# Minibinder substitutions against gamma-glutamylcyclotransferase

The target is gamma-glutamylcyclotransferase from Eubacteriales.

Target sequence: MYFAYGSNLNLGQMAVRCPMAQLVRRAVLEGYELAFRCGVLTILPKEGGRIDGILWKVNDRDERALDRYEGYPHLYTKELLPVQTDSGPQTVVAYVMTAPYCEKAQPPTSTYLQTVLTGYRLAGFDLDAVLQAAAKARDVQEQSRKRCHPGTER

Starting binder sequence: MLEEMERVARETIEEVKKKVPSVKAKIYKMEDAVVLVLLFGDGGMFFMFRDGGKVEVLIEAENLSDDLAEMVERIFKRVLKKYFPDEKD

Predicted starting complex, target first:
Amino acid sequence: MYFAYGSNLNLGQMAVRCPMAQLVRRAVLEGYELAFRCGVLTILPKEGGRIDGILWKVNDRDERALDRYEGYPHLYTKELLPVQTDSGPQTVVAYVMTAPYCEKAQPPTSTYLQTVLTGYRLAGFDLDAVLQAAAKARDVQEQSRKRCHPGTER
Amino acid sequence: MLEEMERVARETIEEVKKKVPSVKAKIYKMEDAVVLVLLFGDGGMFFMFRDGGKVEVLIEAENLSDDLAEMVERIFKRVLKKYFPDEKD
Repeated sequence: MYFAYGSNLNLGQMAVRCPMAQLVRRAVLEGYELAFRCGVLTILPKEGGRIDGILWKVNDRDERALDRYEGYPHLYTKELLPVQTDSGPQTVVAYVMTAPYCEKAQPPTSTYLQTVLTGYRLAGFDLDAVLQAAAKARDVQEQSRKRCHPGTER
Repeated sequence: MLEEMERVARETIEEVKKKVPSVKAKIYKMEDAVVLVLLFGDGGMFFMFRDGGKVEVLIEAENLSDDLAEMVERIFKRVLKKYFPDEKD
């Protein structure tokens, strides 16, 4: 079981990336928050935090495709995490960004952000956590550089 | 209701293939929703049907011309009315 919380919520991309993957159910990861690092999503520990996501069942071929997409094991590693489902708690695999990449706050491109937001909308999730994570990353970058881009939320 | 939503998705695929034979399609099912994914090369169009007491439909498009998106949506709405004739959407 694989817990997706970022771009792999985008059902269009998953249909191409992992053609045999089975969508199982919605799930919630407690004790974490979303963060944009190096322009892409990861999760960080956060007391009281909550992350919406989807559980996927993948075969060996599709898992290899996921590993290539995630840059495993260098950019992302695999962690075993407890998620909550309507059938109770379940321990699942999630991709989590490694050091030092997880230390560089950097907002996403507009294209990557829209990919993620489409995934959240199609799964029926609230967009606030993703938008807040993007805004936080943009604020840090704007404080250190003059090449900020205005908020592009529409 | 989910069975009819899946029938709408499957018939929409058939009708779209008549216009764009190369389209690739996938249907995803969740507890309360059906999602139709239509892929046109590197672009896509997505229809999420949700049971909220009546049929609620969310339509998303990525990297498609307005003309193609309008054609596909027109096909979808025609099929939807066939299975849900009292719906306004």

All structures and binding outcomes described here are computed predictions, not measurements.

## Trial 1: G44→M

With G44→M, the binder ranks about level with the starting design, which remains the incumbent. The glycine, in strand 3, has no stable target contact, whereas methionine reaches target G12 and Q13. Binder M30 also meets target A123, and binder L39 meets target V16, but the added contact brings no clear benefit.

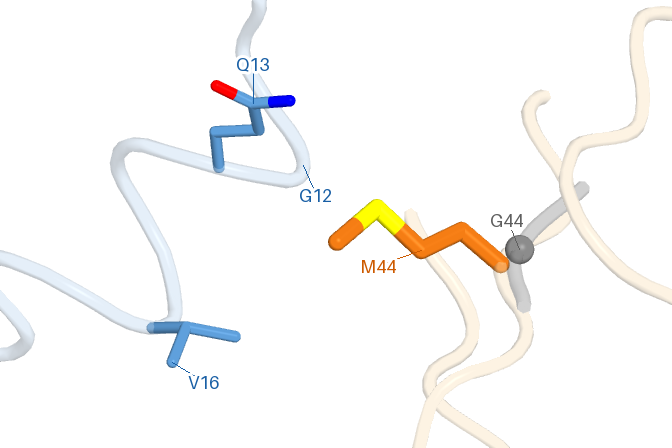
G44→M is shown with the old residue in gray, the new side chain in orange and target G12, Q13 and V16 in blue. Throughout, dashed lines are the polar contacts of just the one model drawn; only those that persist from model to model count as bonds in the text.

## Trial 2: F46→D

F46→D ranks lower than the incumbent. The strand 3 phenylalanine covers target G12, T118 and L122, all in helices. Aspartate reaches only L122, and binder E62 loses its hydrogen bond to target N10. A short, charged side chain probably cannot replace the ring's broad nonpolar surface.

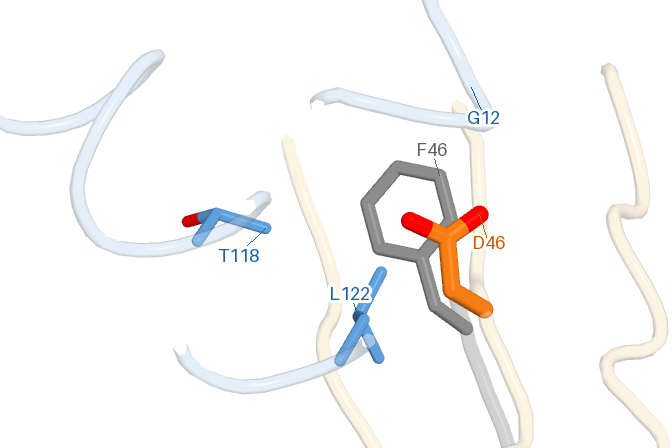
F46→D is shown beside target G12, T118 and L122.

## Trial 3: M30→F

M30→F ranks higher and becomes the incumbent. At this strand 1 position, phenylalanine keeps methionine's contacts with target L23 and R26 and adds I54 and A123. The larger, more rigid side chain appears to fill this mostly hydrophobic patch more completely.

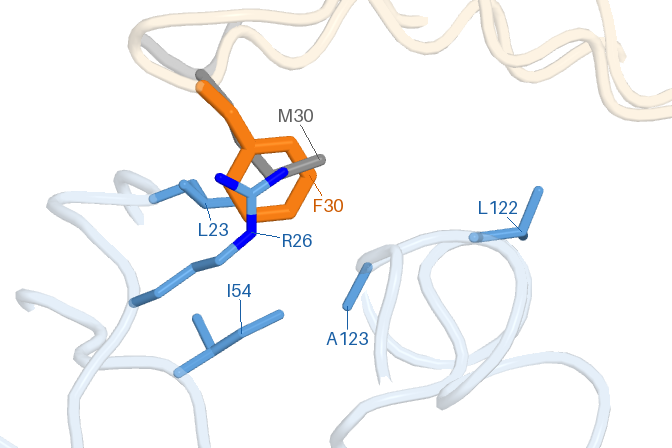
M30→F is shown among target L23, R26, I54, L122 and A123.

## Trial 4: E60→R

The charge reversal E60→R ranks lower. Glutamate in strand 4 forms a salt bridge with target R121. Arginine still lies against that residue but brings positive charges together, so repulsion is the likely cost.

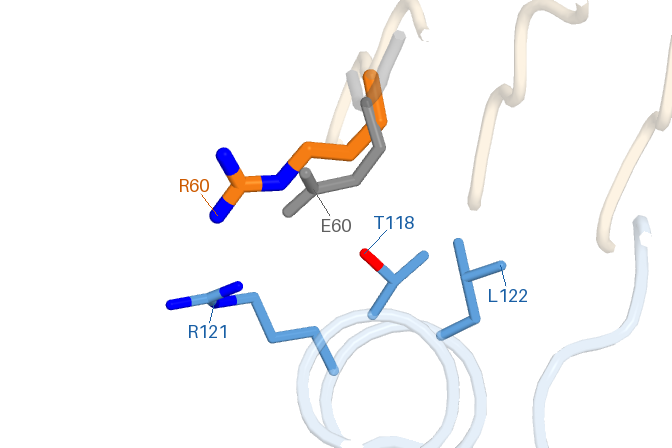
E60→R is shown with target T118, R121 and L122.

## Trial 5: G44→M

Repeated on the incumbent carrying F30, G44→M leaves the rank essentially unchanged and is not kept. Methionine again touches target G12 and Q13, while binder L39 gains target V16 and binder F46 gains target T118. More contact does not by itself ensure a higher rank.

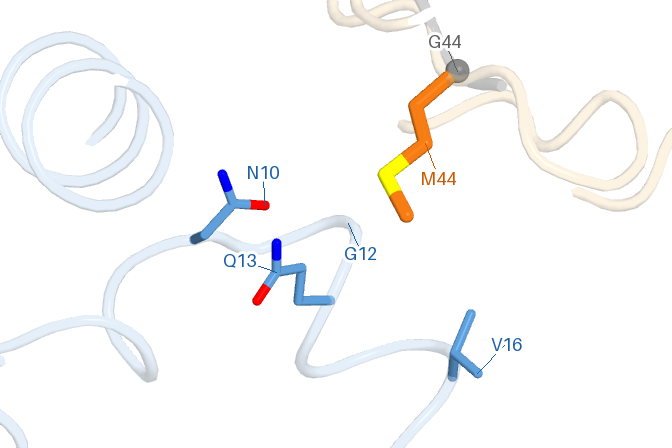
G44→M is shown near target N10, G12, Q13 and V16.

## Trial 6: Y28→W/F30→N/V37→W

Y28→W/F30→N/V37→W ranks far lower, and the variant cannot be placed reliably on the target. In the incumbent, binder Y28 rests against target L11, A15, L23 and W56 and hydrogen-bonds to the A15 backbone. Binder V37 also touches target L11, and binder F30 covers the patch around target I54. The tryptophans may crowd the interface while asparagine removes nonpolar surface, but their effects cannot be separated.

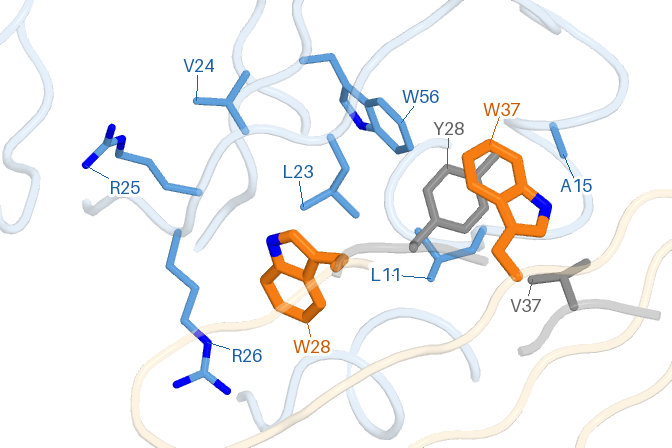
Y28→W and V37→W are shown with target residues including L11, A15, L23 and W56.

## Trial 7: V37→N

V37→N alone ranks far lower. The strand 2 valine sits against target L11, but the variant adopts a different pose, in which asparagine hydrogen-bonds to target R121 and D128 and touches L127. This suggests that the original arrangement depends on a nonpolar partner for L11 at this position.

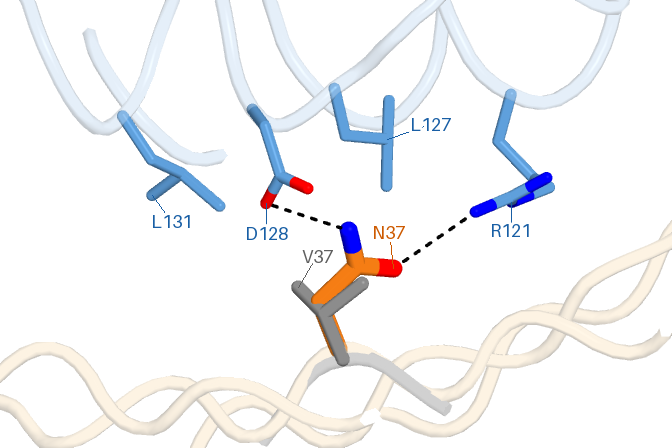
V37→N is shown with the old binder overlaid on the new pose, near target R121, L127, D128 and L131.

## Trial 8: D32→Y/V35→F/V37→M

The combination D32→Y/V35→F/V37→M ranks far lower and yields no dependable model of the complex. It removes the loop aspartate that forms a salt bridge with target R26 and enlarges both valines that meet target L11. Lost charge pairing, crowding or both could be responsible.

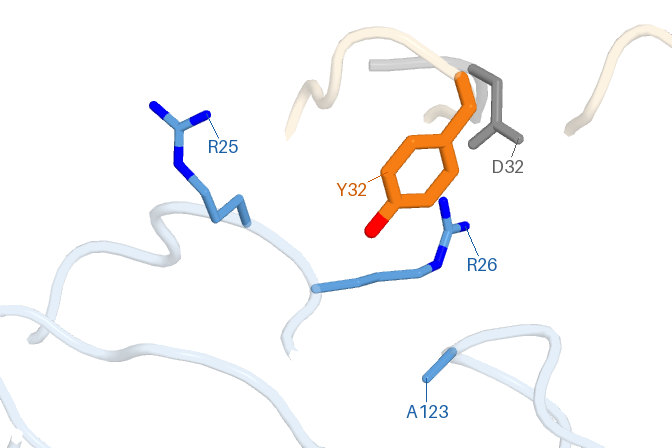
D32→Y is shown with the variant overlaid on the earlier pose, near target R25, R26 and A123.

## Trial 9: G44→M/M48→R/A61→R

G44→M/M48→R/A61→R ranks higher, and all three substitutions pass into the incumbent. In strand 3, R48 keeps methionine's contact with target L122 and adds a hydrogen bond to the backbone of target R121. Binder M44 meets target G12 and Q13, while position 61 has no stable target contact before or after. Binder L39 and F46 gain the same contacts as in trial 5, and binder Y28 loses its hydrogen bond to target A15.

Since G44→M alone makes little difference, the new backbone bond is a plausible contributor, although this trial does not isolate it.

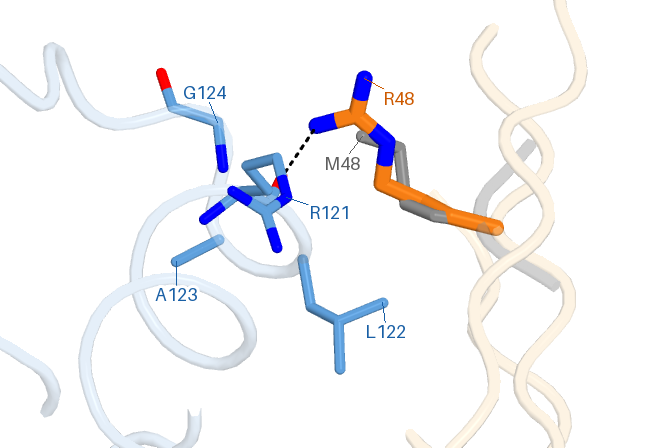
M48→R is shown beside target R121, L122, A123 and G124.

## Trial 10: V72→S

V72→S ranks about the same, so the incumbent stands. Neither residue at this helix 2 position engages the target. Binder R48 shifts its backbone hydrogen bond from target R121 to L122 and approaches the positive charge of target R26, with no evident net effect.

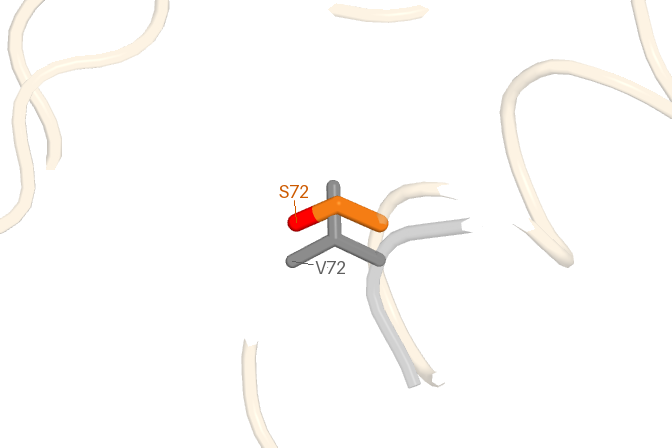
V72→S is shown with no target residue near enough to draw.

## Trial 11: E31→R/M44→E/R48→E

With E31→R/M44→E/R48→E, the design ranks far lower. Loop residue R31 turns a like-charge encounter with target D86 into a salt bridge. However, binder E44 only grazes target G12, and binder E48 touches target L122 without the backbone bond to R121.

Binder L39, L58 and E62 also lose their respective contacts with target V16, R121 and N10, and binder R50 comes near the like charge of target R26. These changes apparently outweigh both the new salt bridge and a restored hydrogen bond from binder Y28 to target A15.

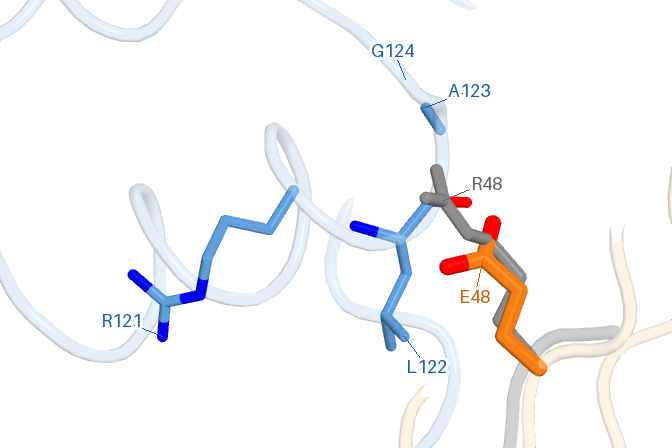
R48→E is shown with target R121, L122, A123 and G124.

## Trial 12: F49→M

F49→M ranks higher and is carried forward. Neither side chain at this strand 3 position makes stable contact with the target, although binder L58 now reaches target L122. An indirect adjustment of the sheet is possible, but the contacts do not establish the cause.

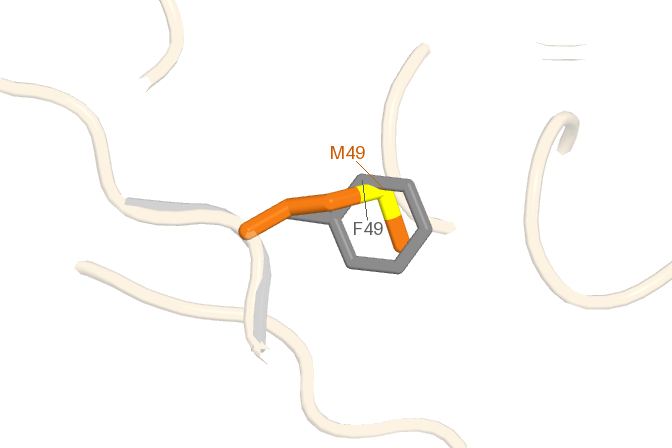
F49→M is shown without target residues, none being close enough to draw.

## Trial 13: M44→K/R48→Q/E87→Y

M44→K/R48→Q/E87→Y ranks roughly level with the incumbent and is not adopted. Lysine keeps the contact with target G12 but loses Q13, and binder loop position 87 stays out of contact. Glutamine gives up arginine's packing against target L122 but hydrogen-bonds to the backbones of R121 and L122. Donating a hydrogen bond may therefore matter more at position 48 than carrying a positive charge.

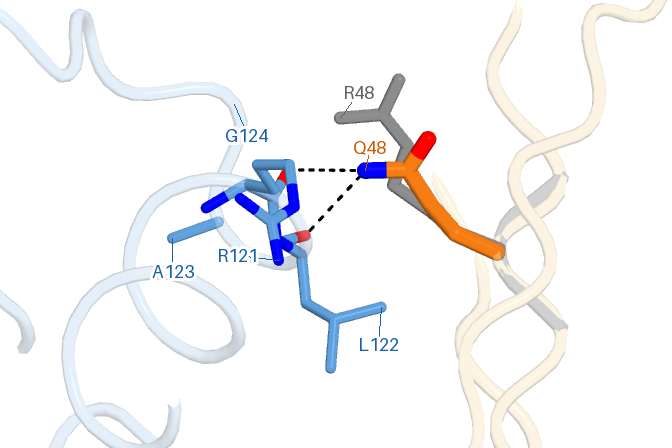
R48→Q is shown next to target R121, L122, A123 and G124.

## Trial 14: V35→I/R48→L/E62→S

Together, V35→I/R48→L/E62→S rank lower. Isoleucine preserves the contact with target L11, and leucine still meets target L122 but cannot donate a side-chain hydrogen bond to the R121 backbone. Serine in strand 4 loses glutamate's bond to target N10. Binder M44 and L58 also let go of target Q13 and L122, respectively. The missing hydrogen bonds are a reasonable explanation, though no single substitution can be blamed.

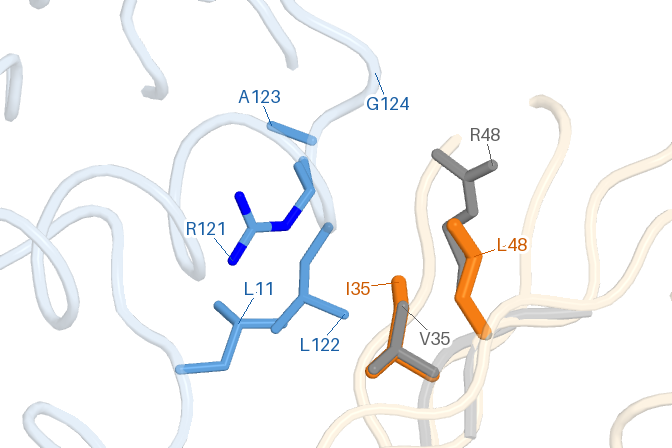
R48→L and V35→I are shown with target residues including L11, R121 and L122.

## Trial 15: V72→S

On the incumbent that now carries M49, V72→S again makes no appreciable difference to the rank and is set aside. The position remains out of contact with the target. Binder E62 gains a hydrogen bond to target Q13, without apparent advantage.

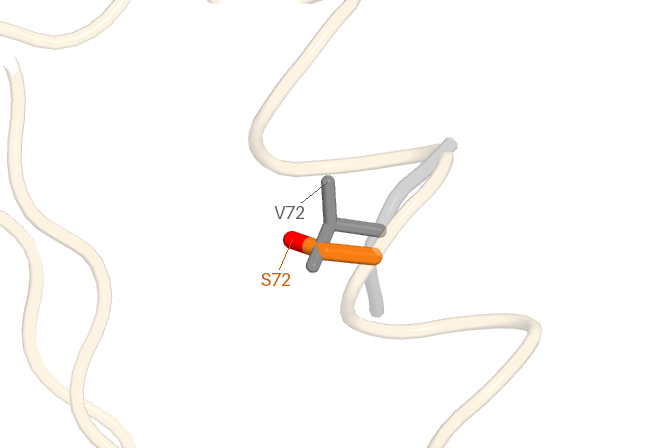
V72→S is shown with no target residue within drawing range.

## Trial 16: D32→V/V35→A/E62→R

D32→V/V35→A/E62→R ranks far lower, and its placement on the target is uncertain. Valine cannot form aspartate's salt bridge with target R26, alanine offers target L11 less surface, and arginine replaces the glutamate that bonds to target N10. Disturbing these separate sites at once may leave too little to hold the binder in position.

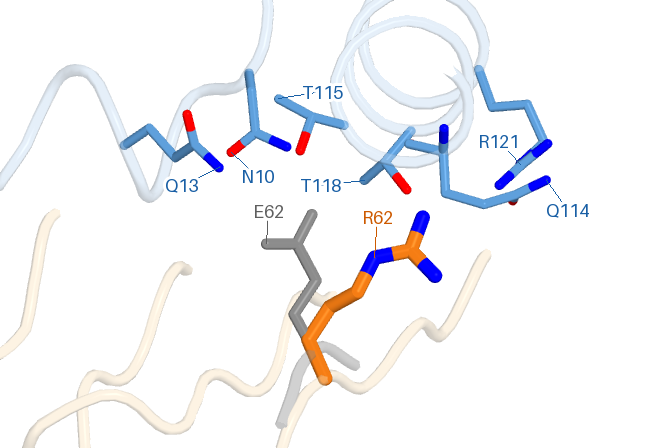
E62→R is shown with the variant overlaid on the earlier pose, near target residues including N10, Q13, T118 and R121.

## Trial 17: R48→E

On its own, R48→E ranks lower. Glutamate retains the contact with target L122 but loses the backbone hydrogen bond to R121. Binder R50 approaches the like charge of target R26, and gains elsewhere (binder Y28 bonding to target A15, binder F46 touching target L11) do not compensate. Alongside the glutamine and leucine variants, this suggests that position 48 benefits from a hydrogen-bond donor.

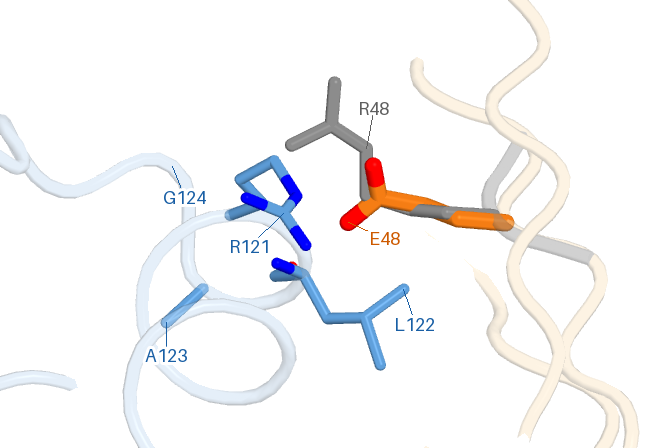
R48→E is shown beside target R121, L122, A123 and G124.

## Trial 18: E60→Q

The rank holds about steady with E60→Q, and the incumbent is retained. Glutamine keeps the contact with target T118 and replaces the salt bridge to target R121 with a hydrogen bond. A neutral polar partner for R121 thus seems sufficient, whereas the positive one in trial 4 ranks lower.

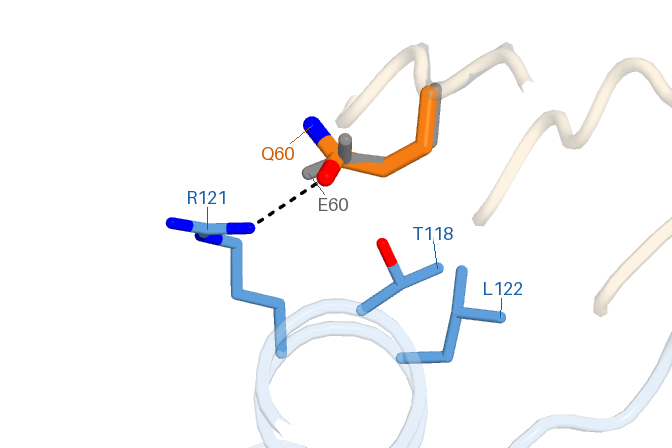
E60→Q is shown with target T118, R121 and L122.

## The final design and what the predictions favor

The best design overall comes from trial 12. It carries M30→F/G44→M/M48→R/F49→M/A61→R, ranks far higher than the start and has a confidently predicted interface.

Final binder sequence: MLEEMERVARETIEEVKKKVPSVKAKIYKFEDAVVLVLLFGDGMMFFRMRDGGKVEVLIERENLSDDLAEMVERIFKRVLKKYFPDEKD

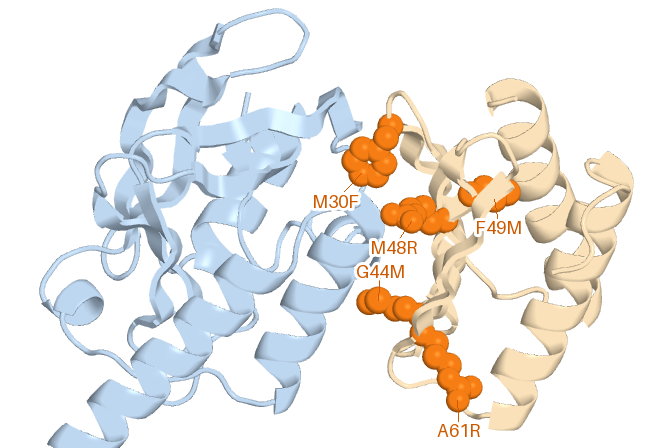
The whole final complex is shown with the target in pale blue, the binder in pale orange and side chains that differ from the start as orange spheres.

The predictions favor a sheet with a hydrophobic center. Phenylalanine suits binder position 30, against target L23, I54 and A123, and position 46, against target G12, T118 and L122. Binder Y28, V35 and V37 surround target L11. Asparagine at 37 and aspartate at 46 are disfavored individually, while the evidence against bulkier residues around L11 comes only from combined substitutions.

Around that center, the predictions favor a hydrogen-bond donor such as arginine or glutamine at binder position 48, facing the target backbone at R121 and L122. Position 60 takes glutamate or glutamine opposite target R121. Glutamate at 48 and arginine at 60 are best avoided. Binder D32 and E62, paired with target R26 and N10, appear worth keeping, although neither is changed alone. Methionine at 49 is favored without touching the target, while the added contact from methionine at 44 brings no clear predicted gain by itself.